Substitutions in a minibinder against a bacterial TIGR02444 family protein

The starting design is a 76-residue minibinder that lays two helices against a largely helical site on a bacterial TIGR02444 family protein. Every structure and every effect on binding described here is computed, not measured.

Target sequence, possibly one domain of the protein: MTSKDAADEFWQFSLEVYARPQVADLCLVLQDEHGFDVNILLLCLWLAQGEGRALSQFEIGDLLGGVAALNENMVWLVRDARRWAKSWLKQAPDLQAVAARDKLYTSLKASELQMERQIQIELVRCLVYDGQQQGQSLDLSAQSAARLSLEAYRAAIAAPEGTAALLTRLALKTLS

Starting binder: SDSDENDTPEERRDALLERLKALVKMFKRKADAIDPKGDEEKARLKQRSYDLAQQAIEEFAKKYYGGDVAKVKALD

Binder Asp7, in a loop, hydrogen bonds to target Tyr129, which Arg12 and Ala15 of helix 1 also touch. Further along that helix, Arg19 lies over target Asp62, Gly65, Gly66 and Cys126, Ala22 over Gly65, and Leu23 over Gly61 and Leu64. Binder Arg29 forms a salt bridge with target Glu72, and Lys30 hydrogen bonds to the backbone of target Ile157. From helix 2, Arg48 meets target Ala158, Leu52 covers target Ala156 to Ala158, and Glu59 and Lys63 rest on target Phe58. Each mutant is made from the best design so far, called the template.

With the starting design as the baseline, Ser49Phe raises predicted affinity. The serine, on helix 2, has no lasting contact with the target, whereas the phenylalanine rests on target Ala158, in a loop. A nonpolar side chain probably suits the alanine's methyl group better than a hydroxyl does. This mutant becomes the template.

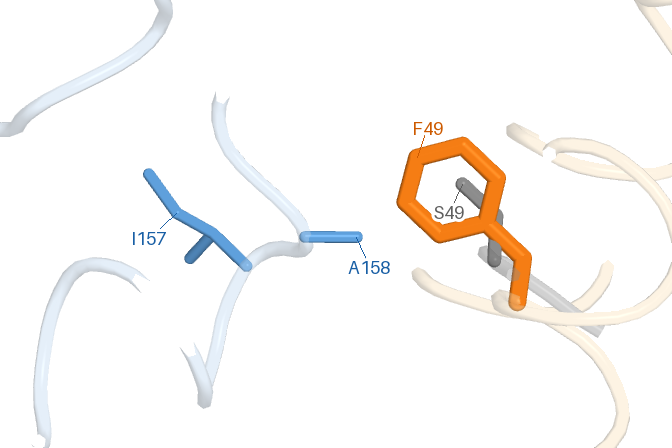
Ser49Phe near target Ile157 and Ala158, with the old side chain gray, the new one orange and target residues blue. Only one of the repeated predictions is pictured each time, with dashes for its possible hydrogen bonds; a bond that most other predictions lack is treated as absent in the text.

Carrying Asp7Asn, the binder is predicted to bind like the template. Both side chains hydrogen bond to target Tyr129, and asparagine also leans on it, so the contact seems not to need a negative charge. Asp7 stays.

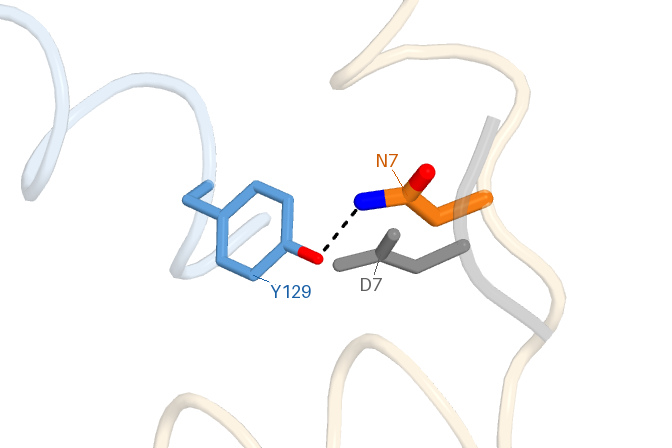
Asp7Asn beside target Tyr129.

Relative to the template, Phe27Tyr makes the modelled interaction much stronger. The phenylalanine, on helix 1, only grazes target Ala156, while tyrosine hydrogen bonds to that residue's backbone. The two differ by a single hydroxyl, so the new bond is the likely source of the gain. Tyr27 is carried forward.

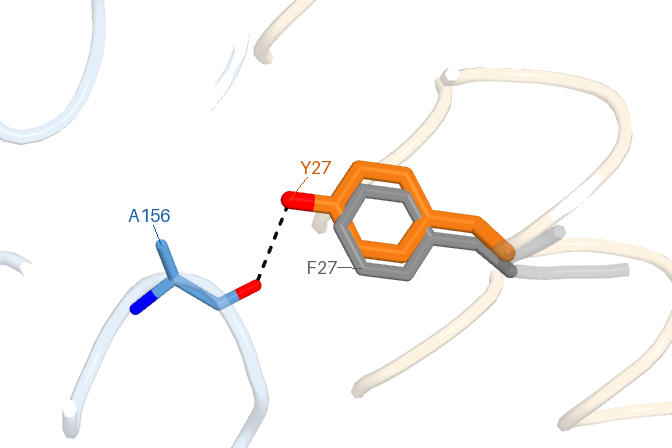
Phe27Tyr beside target Ala156.

In the mutant combining Leu23Glu and Lys28Leu, predicted binding is much weaker than in the template. Binder Leu23 normally sits on target Gly61 and Leu64, and Lys28 has no regular partner on the target. The mutant cannot be placed reliably, so its contacts are unknown. Burying a carboxylate on a nonpolar patch would plausibly be costly, but the two substitutions are not separated here. Neither is kept.

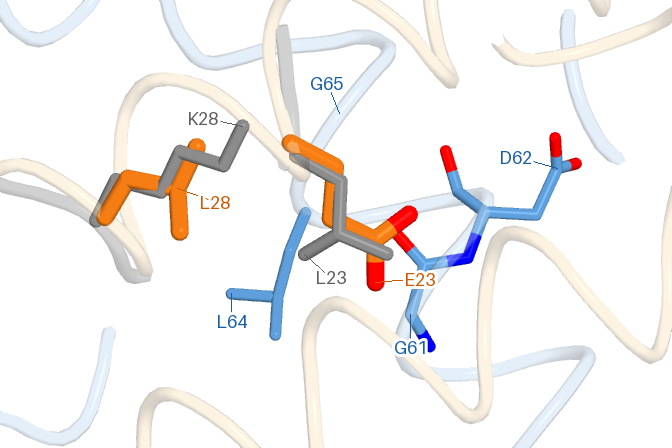
The Leu23Glu and Lys28Leu mutant laid onto the template's pose, with target Gly61, Asp62, Leu64 and Gly65.

For Tyr27Gln, the predicted outcome is a large loss of affinity. Glutamine still hydrogen bonds to the backbone of target Ala156, and binder Met26 gains a contact with target Leu64, so the contacts alone do not explain the loss. Since phenylalanine also falls well short, the position probably needs a rigid ring and a polar tip together. Tyr27 stays.

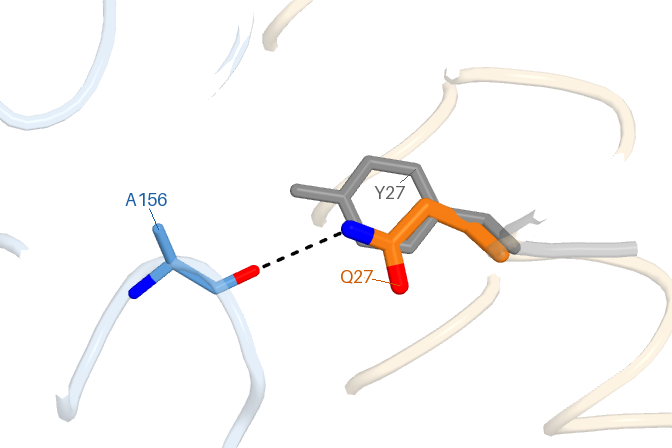
Tyr27Gln beside target Ala156.

Leu16Ala with Asp76Leu gives what is predicted to be a better binder. Shortening residue 16 on helix 1 removes its contact with target Tyr129, and the C-terminal residue 76 holds no stable contact in either form. Elsewhere, binder Arg19 settles against target Asp62 and binder Leu52 against target Ala156, as they do in the starting design. The binder may be seated a little differently, but neither substitution can be credited alone. Both enter the template.

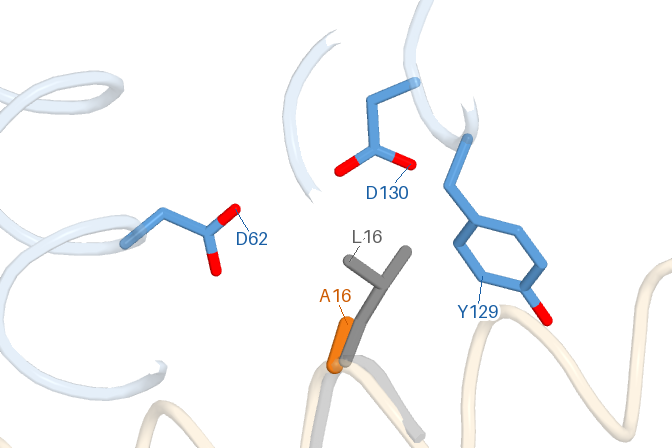
Leu16Ala with target Asp62, Tyr129 and Asp130.

Against this template, Ala22Phe keeps predicted affinity at baseline. The ring retains alanine's contact with target Gly65 and also reaches target Ala69. There appears to be room for bulk here, but no reward for it. Ala22 stays.

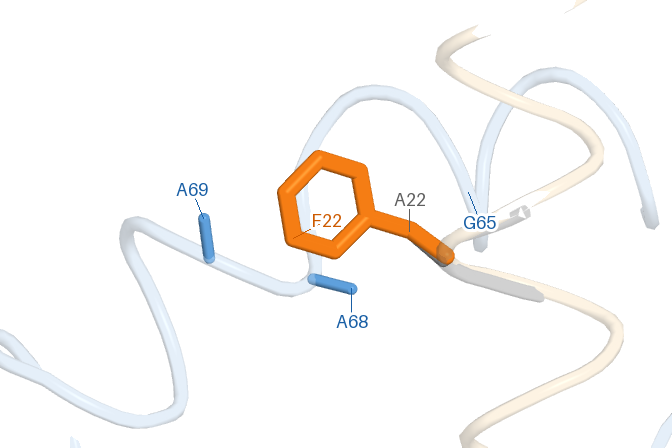
Ala22Phe with target Gly65, Ala68 and Ala69.

With Phe49Leu, the binder is expected to bind as the template does. Leucine only brushes target Ala158, where phenylalanine makes fuller contact, and binder Lys63 gains a salt bridge to target Asp130. Nonpolar character may matter more here than the ring itself. The template keeps Phe49.

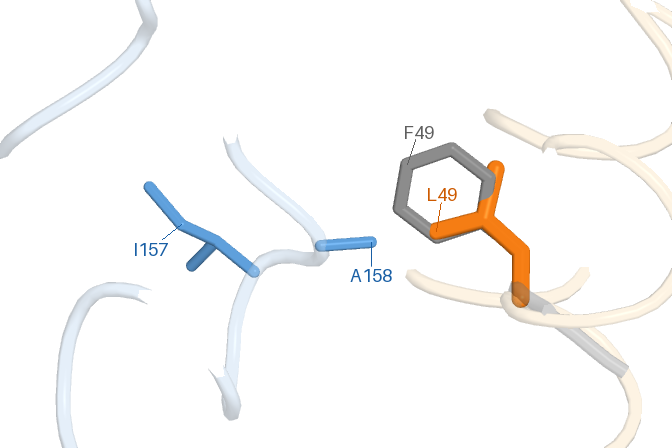
Phe49Leu near target Ile157 and Ala158.

Compared with the template, Leu23Met makes the computed interaction much weaker. Methionine still touches target Gly61 but lets go of target Leu64, which binder Met26 now contacts, and binder Lys63 comes off target Phe58. Hydrophobicity alone seems insufficient: branched leucine probably fits this surface better than a flexible, linear chain. Leu23 stays.

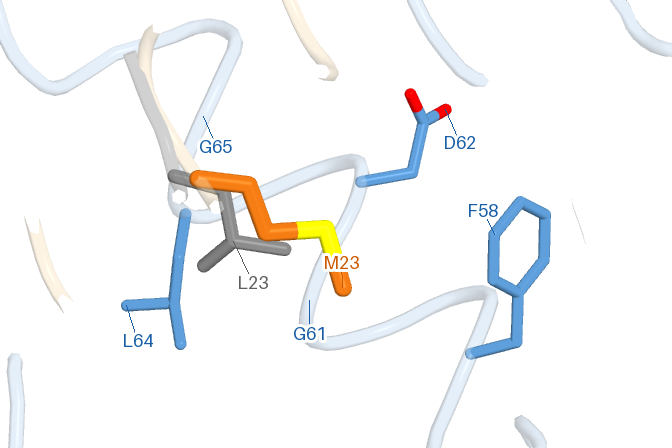
Leu23Met with target Phe58, Gly61, Asp62, Leu64 and Gly65.

In the mutant with Arg19Ala and Glu59Asp, modelled binding is far weaker than in the template. There, Arg19 lies across target Asp62, Gly65 and Gly66 and forms salt bridges with target Asp62 and Asp130. Alanine keeps only the Gly65 contact. Residue 59 touches target Phe58 either way, and binder Asp4 loses its salt bridge to target Arg125. Removing a positive charge from between two aspartates is a plausible cause, though this mutant does not isolate it. Both substitutions are dropped.

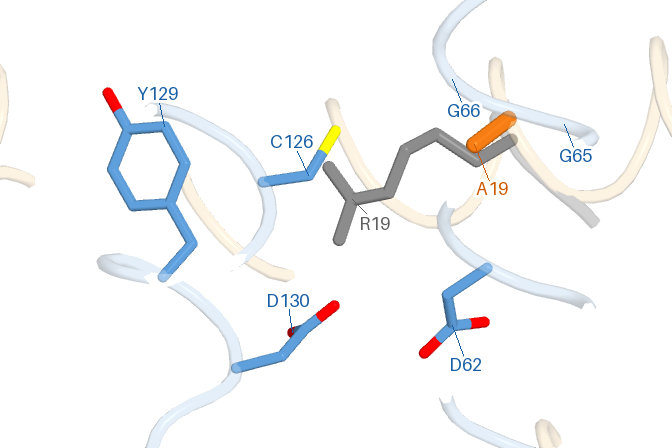
Arg19Ala with target Asp62, Gly65, Gly66, Cys126, Tyr129 and Asp130.

The prediction for Phe49Val is essentially no change in affinity. The shorter valine scarcely reaches target Ala158, while binder Met26 picks up target Leu64. As with leucine, this suggests that several nonpolar side chains can serve at position 49. The template is unchanged.

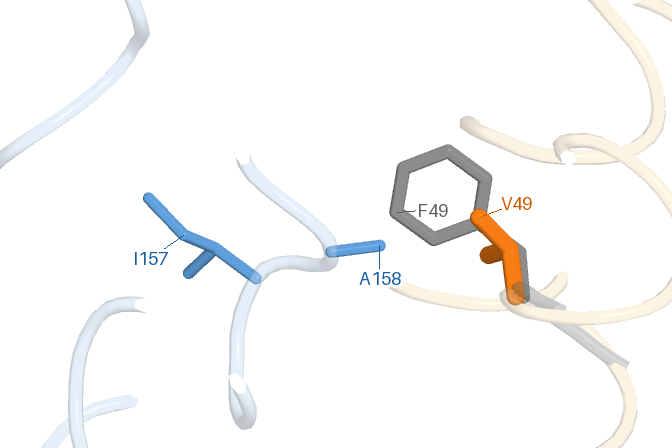
Phe49Val near target Ile157 and Ala158.

Arg29Gln is predicted to be a neutral change. The salt bridge from helix 1 to target Glu72 disappears, and glutamine finds no lasting contact in its place. Such ion pairs often add little when water can solvate both charges, which may apply here. Arg29 stays.

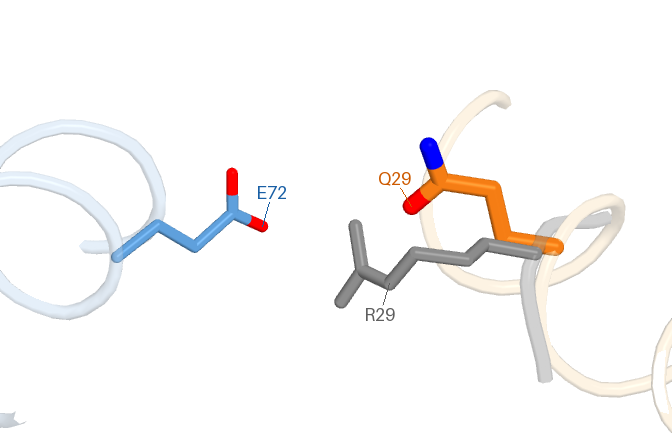
Arg29Gln beside target Glu72.

With the template as the baseline, Glu59Pro leaves predicted affinity about level. Proline rests on target Phe58 as glutamate does. Binder Phe49 gains target Ile157, while Leu52 leaves target Ala156 and Gln55 loses a hydrogen bond to target Gln57. Proline usually strains a helix, so these shifts may reflect an adjustment of helix 2. It is not adopted.

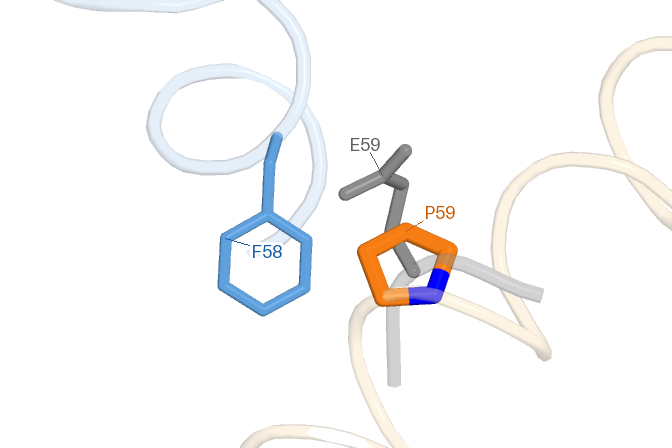
Glu59Pro beside target Phe58.

Carrying Ser3Glu, the binder is modelled to bind like the template. Neither residue, in the N-terminal loop, holds on to the target, so the added charge apparently goes unused. Ser3 stays.

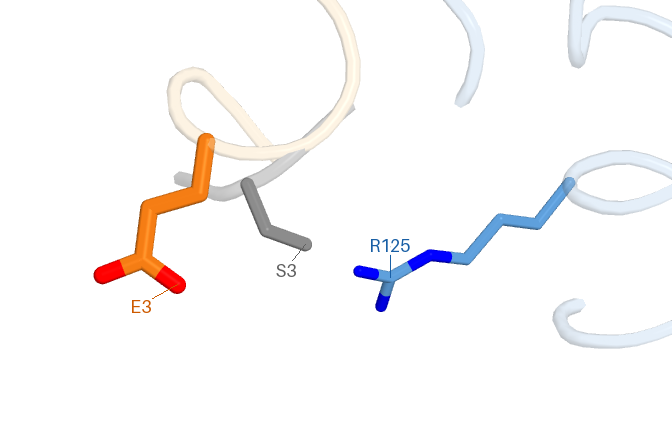
Ser3Glu near target Arg125.

Relative to the template, Ser3Asn makes the predicted interaction neither stronger nor weaker. Asparagine, like serine, forms no persistent contact, consistent with a position outside the interface. It is not kept.

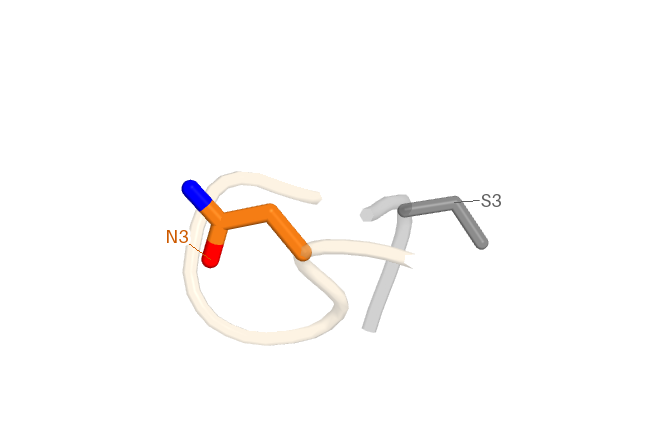
Ser3Asn, with the template binder laid onto the new pose and no target residue close enough to draw.

In the Lys25Arg mutant, computed binding is about as strong as in the template. The exchange preserves a positive charge at a helix 1 position where neither side chain engages the target consistently. Lys25 stays.

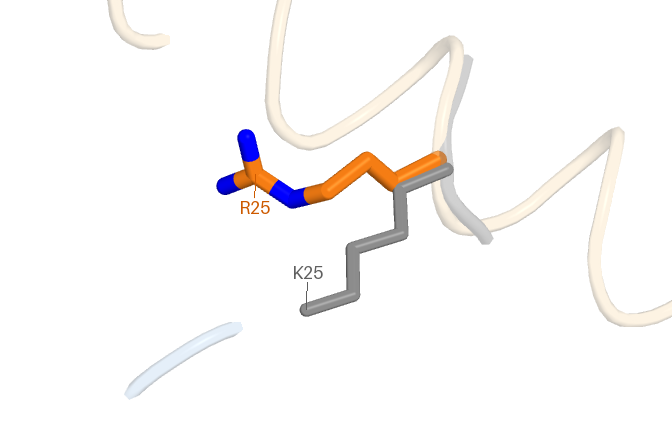
Lys25Arg, with no target residue near enough to show.

For Glu11Phe together with Arg29Tyr, the predicted outcome is no appreciable change in affinity. Residue 11 only skims target Tyr129 in either form, and Tyr29 gives up the salt bridge to target Glu72 without replacing it. Binder Lys63 gains a salt bridge to target Asp130 as binder Asp4 loses its own to target Arg125, and these changes may offset each other. Neither substitution is kept.

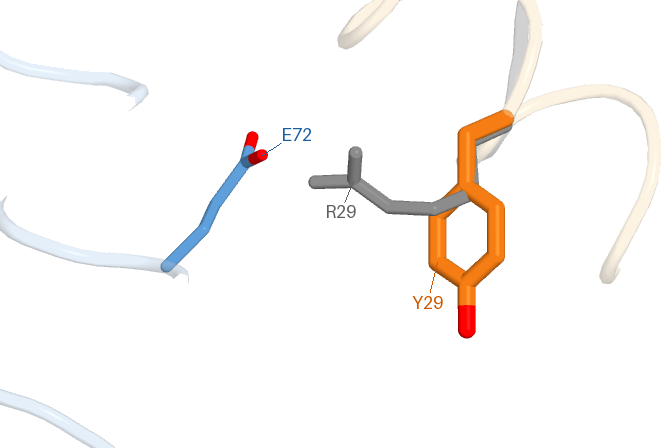
Arg29Tyr beside target Glu72.

Thr8Asp is expected to be neutral for binding. This loop position has no settled target contact before or after. Binder Lys63 gains a salt bridge and binder Tyr64 a hydrogen bond, both to target Asp130, while binder Asp4 again parts from target Arg125. The polar contacts seem to trade places without net benefit, and Thr8 stays.

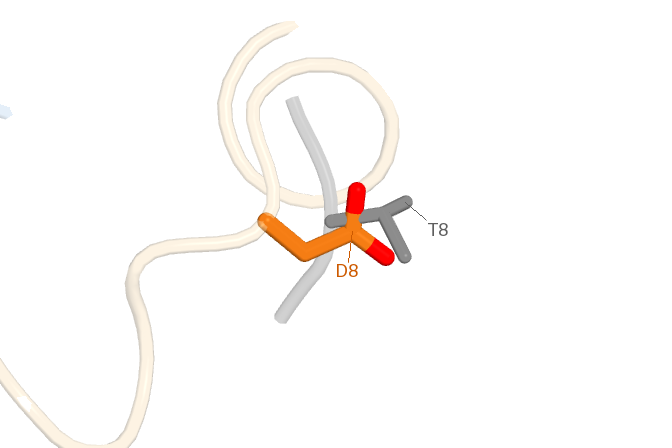
Thr8Asp, with no target residue close enough to draw.

The best design overall carries Leu16Ala, Phe27Tyr, Ser49Phe and Asp76Leu. It is predicted to bind far better than the start, and its interface is modelled with confidence.

Final binder: SDSDENDTPEERRDAALERLKALVKMYKRKADAIDPKGDEEKARLKQRFYDLAQQAIEEFAKKYYGGDVAKVKALL

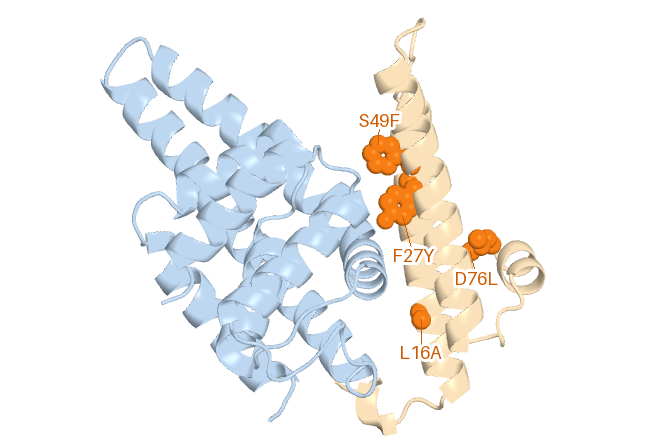
The whole final complex, with the target pale blue, the binder pale orange and the side chains that differ from the start as orange spheres.

For this target, the predictions favor leucine at binder position 23, fitted against target Gly61 and Leu64, and tyrosine at 27, hydrogen bonded to the backbone of target Ala156. At 49, near target Ala158, they favor a nonpolar side chain, with phenylalanine, leucine and valine about equal. Arginine at 19, bridging target Asp62 and Asp130, also looks worth keeping, although it is only tested alongside another substitution. Likewise, Ala16 and Leu76 are supported only as a pair.

The predictions are indifferent to the substitutions tried at binder positions 3, 7, 8, 11, 22, 25 and 29. They argue against methionine at 23, phenylalanine or glutamine at 27, serine at 49, and the pairs Leu23Glu with Lys28Leu and Arg19Ala with Glu59Asp.